Biochemist: The target is bifunctional protein PyrR from an unclassified Candidatus Izimaplasma.

Target sequence: MSKIIIDNETMKRTLRRLAYEIIEQNEQLNNVVLLGIRKKGVIIASIIQENILKIEGVNLETYEIDITPYRDDIESDIPKSINKEYVKSDLTDKIVILVDDVLYTGRTVRAAMDAIIDLGRPSKIELAVLVDRGHRQLPIRANFIGKNIPTSSDELVKVTVTDLKGQDKVEIIK

Starting binder sequence: DDDDDYDARLRIRYRRDADGGTTLELDFDGEFTREERHEAIDEFWEELEEFWEENEDPDEVIFDFTRRRRRRRRRRR

Here is the predicted structure of the unmutated complex.
């Protein structure tokens, strides 16, 4: 049984709002880097980047990052060095905004921090998510939240995000 | 005063901003090896997990990881 909680047009408006919030919080955007967490975070980061370009005329450095090699709760054959192929910039002195689709337990942020410090010496790390579903296991809350949607632990949040041309949505599946 | 007693320091400042969001500010002073940087991150998260397990909700935690000496942070509220 599934229920749509964010439809395509709502997602479009939500991602535009997040872009405005990032602009307002960061008066100087030249040191801001978006890191989209694979896989859905990459697409969301690209959409936010495009919105910021349209709004402010600034094209933020935007890269993907794979945190799987840094997760201590799953096994992975992916080498940690993969991120040096994805991130073509030294993150030293940057304000890094991690972008993901769903915030659940906070373990993603811990793994991302380990990945980021292999890529440079940032001054600040912030988090943007489309959905915060609750059930934090760490005291981490996103700085930029699309929608707060408390769920039970047996519910699955499914994000479909591509190009915002009618098919994109967020669903809760029991 | 105690800043002069180390070759390198990584300070991690966890803060809850006005809207409740979490900001992690990092201040690198000197050079750490890769292994030392990851050790600092692990110790920082262990500290935060202790707050969570004790049902504390700190507005700010400052964690210092130093080579030669370690400085314990204090809760600021």
């Amino acid at each position: 049984m599934s229920k749509i909680i964010i439809d395509n047009e709502t997602m479009k408006r939500t991602l535009r709002r997040l872009a405005y919030e990032i602009i307002e919080q960061n008066e100087q955007l030249n040191n801001v880097v978006l890191l989209g967490i694979r896989k859905k975070g990459v697409i969301i980061a690209s959409i936010i980047q495009e919105n910021i370009l349209k709004i402010e005329g600034v094209n933020l450095e935007t890269y993907e990052i794979d945190i799987t090699p840094y997760r201590d709760d799953i096994e992975s054959d992916i080498p940690k060095s993969i991120n040096k192929e994805y991130v073509k910039s030294d993150l030293t002195d940057k304000i890094v905004i991690l972008v993901d689709d769903v915030l659940y337990t906070g373990r993603t942020v811990r793994a991302a921090m380990d990945a980021i410090i292999d890529l440079g010496r940032p001054s600040k790390i912030e988090l943007a998510v489309l959905v915060d579903r609750g059930h934090r296991q760490l005291p981490i809350r996103a700085n930029f939240i699309g929608k707060n949607i408390p769920t039970s632990s047996d519910e699955l949040v499914k994000v479909t995000v591509t190009d915002l041309k009618g098919q994109d949505k967020v669903e809760i599946i029991k | 005063d105690d800043d002069d007693d180390y070759d390198a320091r990584l300070r991690i400042r966890y803060r809850r901003d006005a809207d409740g969001g979490t900001t992690l500010e990092l201040d690198f002073d000197g050079e750490f090896t890769r292994e030392e940087r990851h050790e600092a991150i692990d110790e920082f998260w262990e500290e935060l997990e202790e707050f969570w397990e004790e049902n504390e909700d700190p507005d700010e935690v400052i964690f210092d990881f130093t080579r030669r000496r370690r400085r314990r942070r204090r809760r600021r509220r």

Structural biologist: Every structure and binding outcome here is computed, not measured.

Biochemist: In the first trial, does T23L/L24D/F28L/E31A hold the target more tightly?

Structural biologist: Seemingly not; its predicted grip loosens greatly. No reliable complex emerges. Originally, binder Leu24 rests against target Met113, and binder Glu31 pairs with target Arg121. Burying a charge and removing a salt bridge could both hurt.

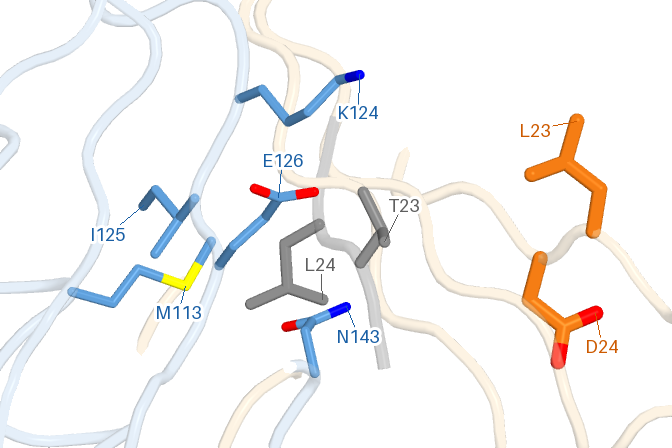
T23L and L24D overlaid on the earlier pose near target Met113 and Lys124, with old side chains gray, new ones orange and target residues blue. Only one of the repeated predictions is pictured each time, with dashes for its possible hydrogen bonds; the text follows the consensus of the predictions, so the two can differ.

Biochemist: Is I41R/L48I a better binder than the running best?

Structural biologist: No, it is predicted to be far poorer. Binder position 41 leaves target Met113, and its new arginine approaches the positive target Lys80. Binder Ile48 still meets target Pro139, so I suspect the charge, though neither mutation is isolated.

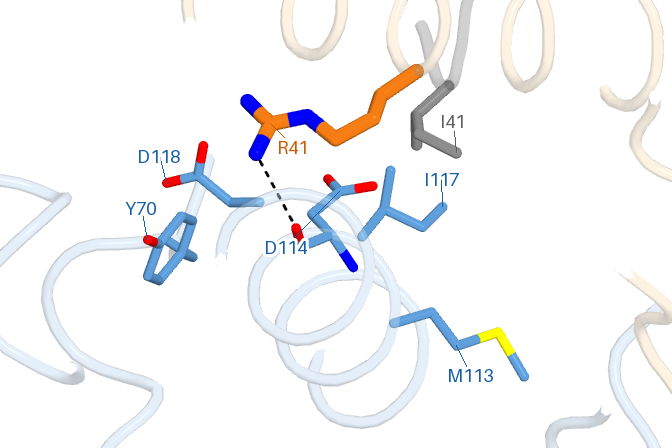
I41R beside target Met113, Asp114 and Ile117.

Biochemist: Does G20M/E31Q weaken or strengthen the grip?

Structural biologist: It weakens it, in the prediction. Binder Met20 reaches target Gln25, but neutral binder Gln31 cannot keep the salt bridge to target Arg121. That loss may outweigh the gain.

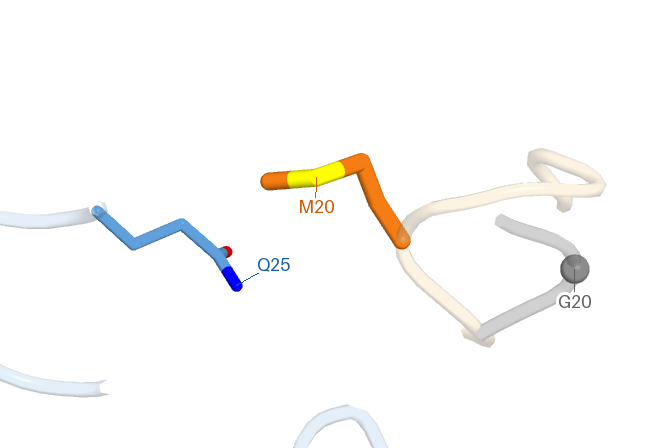
G20M near target Gln25, with the old binder overlaid on the new pose.

Biochemist: Does I12Y/L26A/F28G/F44R hold on more tightly?

Structural biologist: Seemingly not; modelled binding falls sharply, with no dependable pose. Binder Ile12, Leu26 and Phe44 originally surround target Met113, while binder Phe28 covers target Arg121 and Pro122. Smaller or more polar replacements probably disrupt this hydrophobic cluster.

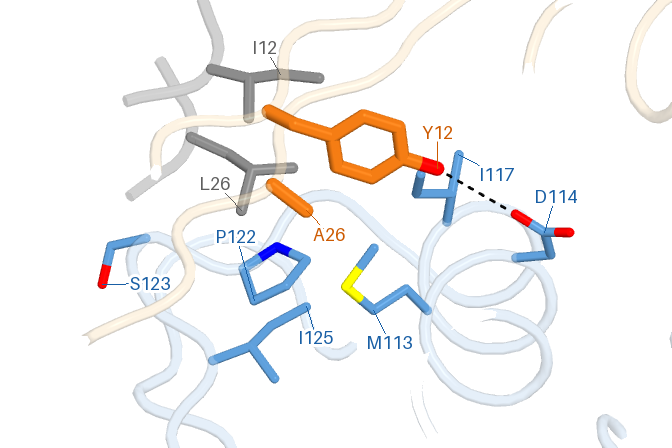
L26A and I12Y near target Met113 and Ile125.

Biochemist: Is T22V/R37L better than the running best?

Structural biologist: Yes, it is predicted to bind better, and both mutations carry forward. Binder Val22 loses threonine's hydroxyl bond but keeps its backbone bonds to target Arg141 and Asn143. Binder Leu37 trades a hydrogen bond to target Ile117's backbone for packing against that residue, joined by binder Phe28. Better nonpolar coverage may explain the gain.

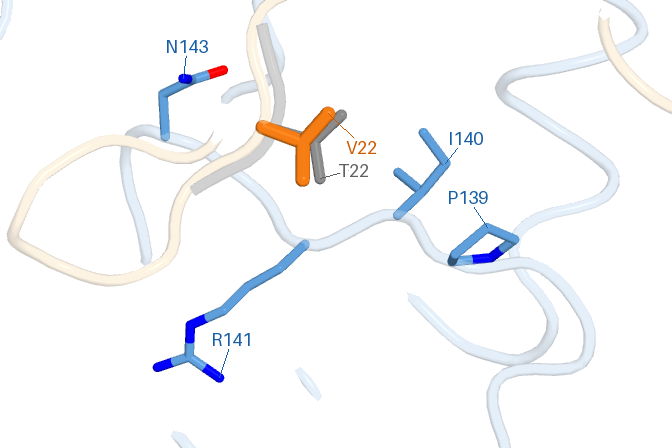
T22V beside target Ile140, Arg141 and Asn143.

Biochemist: Does F28W/R73A weaken or strengthen binding?

Structural biologist: Neither; the computed grip is essentially unchanged, so the running best stands. Binder Trp28 hydrogen-bonds to target Pro122's backbone but leaves target Ile117, perhaps an even trade. Binder position 73 has no lasting target contact either way.

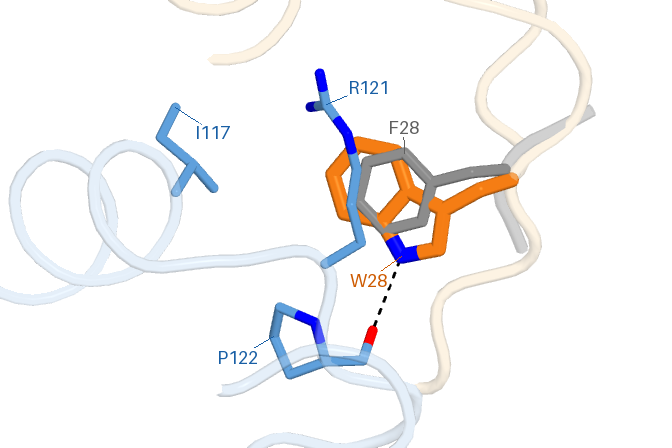
F28W near target Ile117, Arg121 and Pro122.

Biochemist: Does D19R/L24F/D42A/R68E hold the target more tightly?

Structural biologist: Seemingly yes; predicted binding improves, and all four carry forward. Binder Arg19 gains a salt bridge to target Glu21 and a hydrogen bond to target Asn143's backbone. The larger binder Phe24 spans target Met113, Ile125 and Ile140. Binder Ala42 gives up a salt bridge to target Arg110 but removes a negative charge beside target Asp114. Binder position 68 makes no steady contact. Several of these changes could contribute.

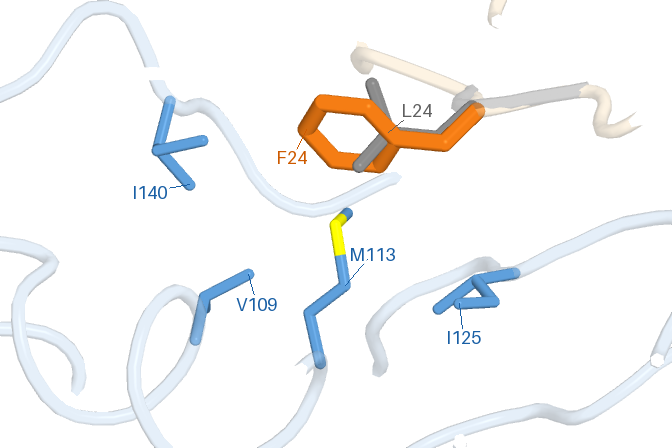
L24F among target Met113, Ile125 and Ile140.

Biochemist: Is L26M/L37N/L48I/W52F better than the running best?

Structural biologist: No, they are predicted to be on par, so nothing is kept. Each replacement retains its partners, including binder Phe52 against target Arg136 through Pro139, where a smaller aromatic ring apparently suffices.

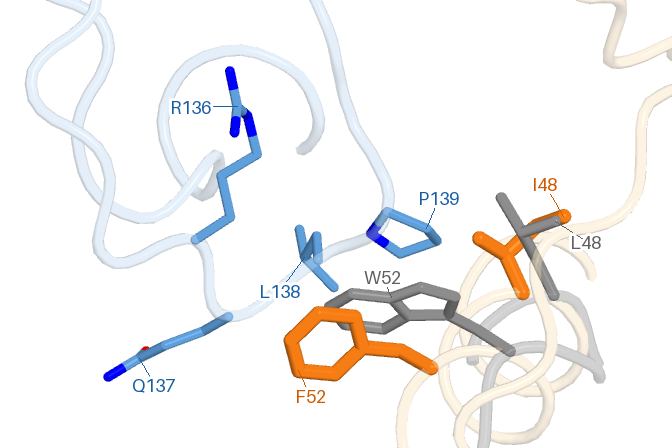
W52F and L48I beside target Arg136 through Pro139.

Biochemist: Does R19L/F28M/L37M/E49R weaken or strengthen the grip?

Structural biologist: It greatly weakens the modelled grip. Binder Leu19 loses the salt bridge to target Glu21, binder Met28 leaves target Ile117, and binder Arg49 replaces attraction to target Arg110 with a like charge. These costs may add up.

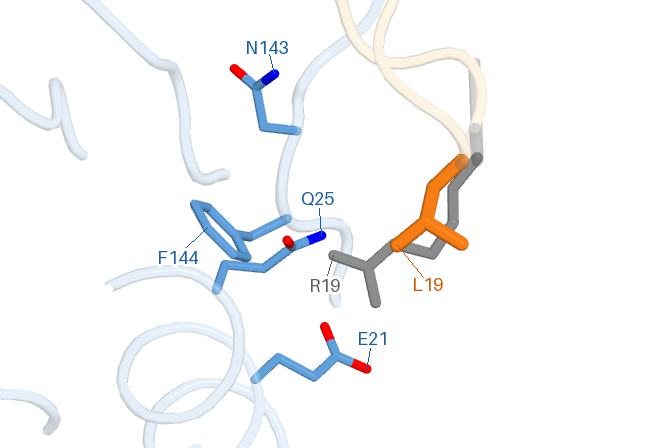
R19L near target Glu21, Gln25 and Asn143.

Biochemist: Does L37R/I41L/E49I/R71G hold on more tightly?

Structural biologist: Seemingly not; its predicted grip stays similar, and the running best remains. Binder Leu41 adds packing on target Asp114 and Ile117, and binder Arg37 regains its hydrogen bond to the latter's backbone. Binder Ile49 still touches target Leu138 without bridging to target Arg110, suggesting that salt bridge is dispensable.

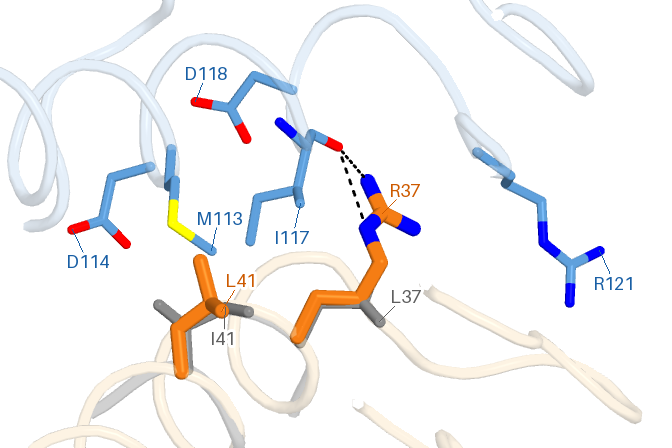
I41L and L37R near target Met113, Asp114 and Ile117.

Biochemist: Is F28M/L37M/W45I/E49M a better binder?

Structural biologist: No, it is computed to be much poorer. Shrinking binder Trp45 to isoleucine loses target Met113 and Ile140, while binder Met28 again loses target Ile117. Removing two aromatic rings probably leaves the hydrophobic surface poorly covered.

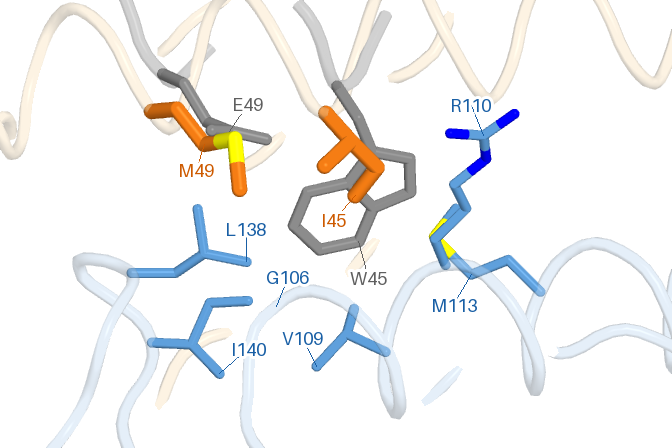
W45I and E49M near target Arg110, Met113 and Leu138.

Biochemist: Does G20A/E31H/H38F/D57Y weaken or strengthen binding?

Structural biologist: It weakens predicted binding severely, leaving the pose uncertain. Phenylalanine cannot reproduce binder His38's hydrogen bonds to target Asp114 and Asp118. The mutations also remove binder Glu31 and Asp57, which pair with target Arg121 and Arg136, respectively. Lost polar pairing is a plausible cause.

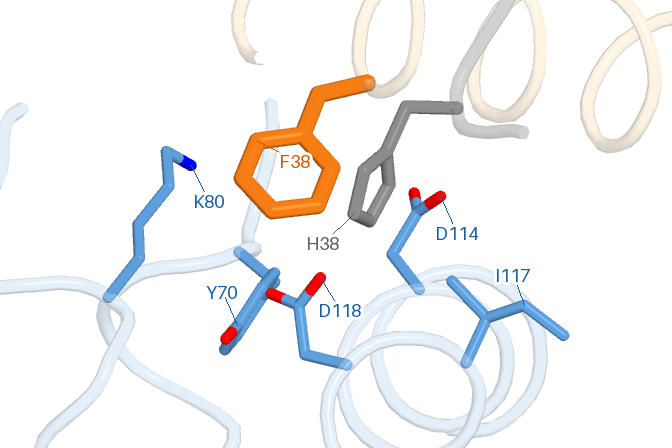
H38F overlaid on the earlier pose near target Asp114 and Asp118.

Biochemist: Does Y14E/V22K/F32L/R34K hold the target more tightly?

Structural biologist: Seemingly not; its modelled grip loosens. Binder Glu14 loses tyrosine's packing and hydrogen bond at target Pro139, binder Lys22 loses the bond to target Asn143, and binder Lys34 only grazes target Asp118, formerly a salt-bridge partner. Any of these might matter.

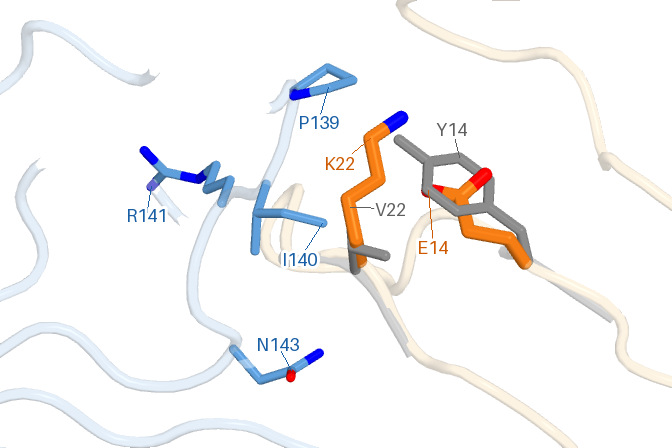
V22K and Y14E near target Pro139, Arg141 and Asn143.

Biochemist: Is W45F/E49R better than the running best?

Structural biologist: No, the predictions put them level, and neither mutation is kept. Binder Phe45 still covers target Arg110, Met113 and Leu138, suggesting another aromatic ring can serve. Binder Arg49 loses its salt bridge and sits near the positive target Arg107, so this charge reversal is evidently not always costly.

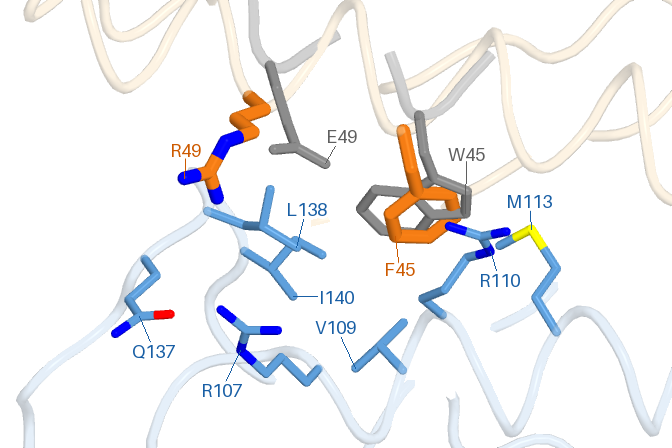
W45F and E49R near target Arg107, Arg110 and Met113.

Biochemist: Does R19D/F28W/F32L/E49L weaken or strengthen the grip?

Structural biologist: Neither; expected binding is about the same. Binder Asp19 and Leu49 lose salt bridges to target Glu21 and Arg110. New hydrogen bonds may compensate, from binder Asp19's backbone to target Arg141 and from binder Trp28 to target Pro122's backbone.

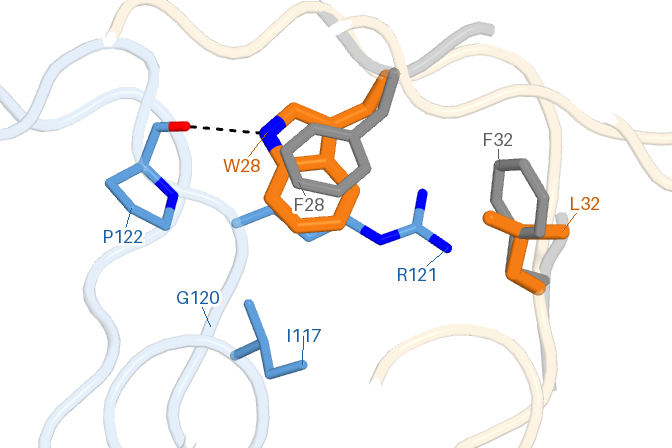
F28W and F32L near target Ile117, Arg121 and Pro122.

Biochemist: Which design is best overall?

Structural biologist: The one combining T22V/R37L with D19R/L24F/D42A/R68E, predicted to bind far better than the start.

Final sequence: DDDDDYDARLRIRYRRDARGGVTFELDFDGEFTREELHEAIAEFWEELEEFWEENEDPDEVIFDFTRERRRRRRRRR

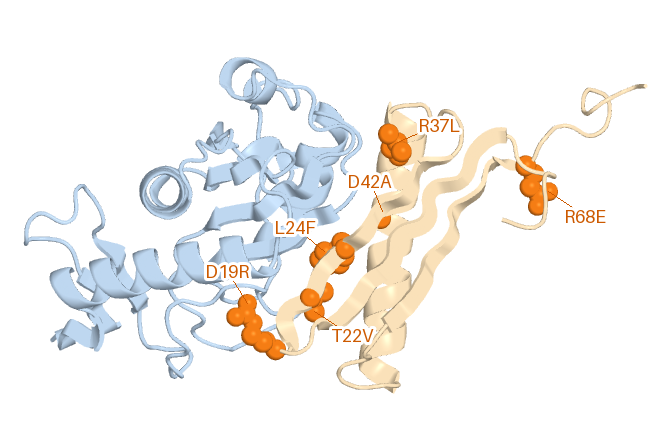
The final complex, with the target pale blue, the binder pale orange and side chains that differ from the start as orange spheres.

Biochemist: What does this target want from a binder?

Structural biologist: The predictions favor a strand whose backbone, at binder positions 22, 24 and 26, pairs with target Arg141, Ile125 and Ser123. They also favor hydrophobic cover: binder Phe24, Ile41, Phe44 and an aromatic at 45 around target Met113, an aromatic at binder position 28 by target Ile117 and Arg121, and binder Tyr14 and an aromatic at 52 over target Pro139.

Around that patch, they favor binder His38 beside target Asp114 and Asp118, binder Glu31 opposite target Arg121, and binder Arg34 opposite target Asp118. Binder positions 19, 37 and 49 seem more flexible. Since the mutations come in groups, these preferences are inferences, but the predictions argue against putting charges into the hydrophobic cluster, replacing its rings with nonaromatic side chains, or stripping the polar partners of target Asp118 and Arg121.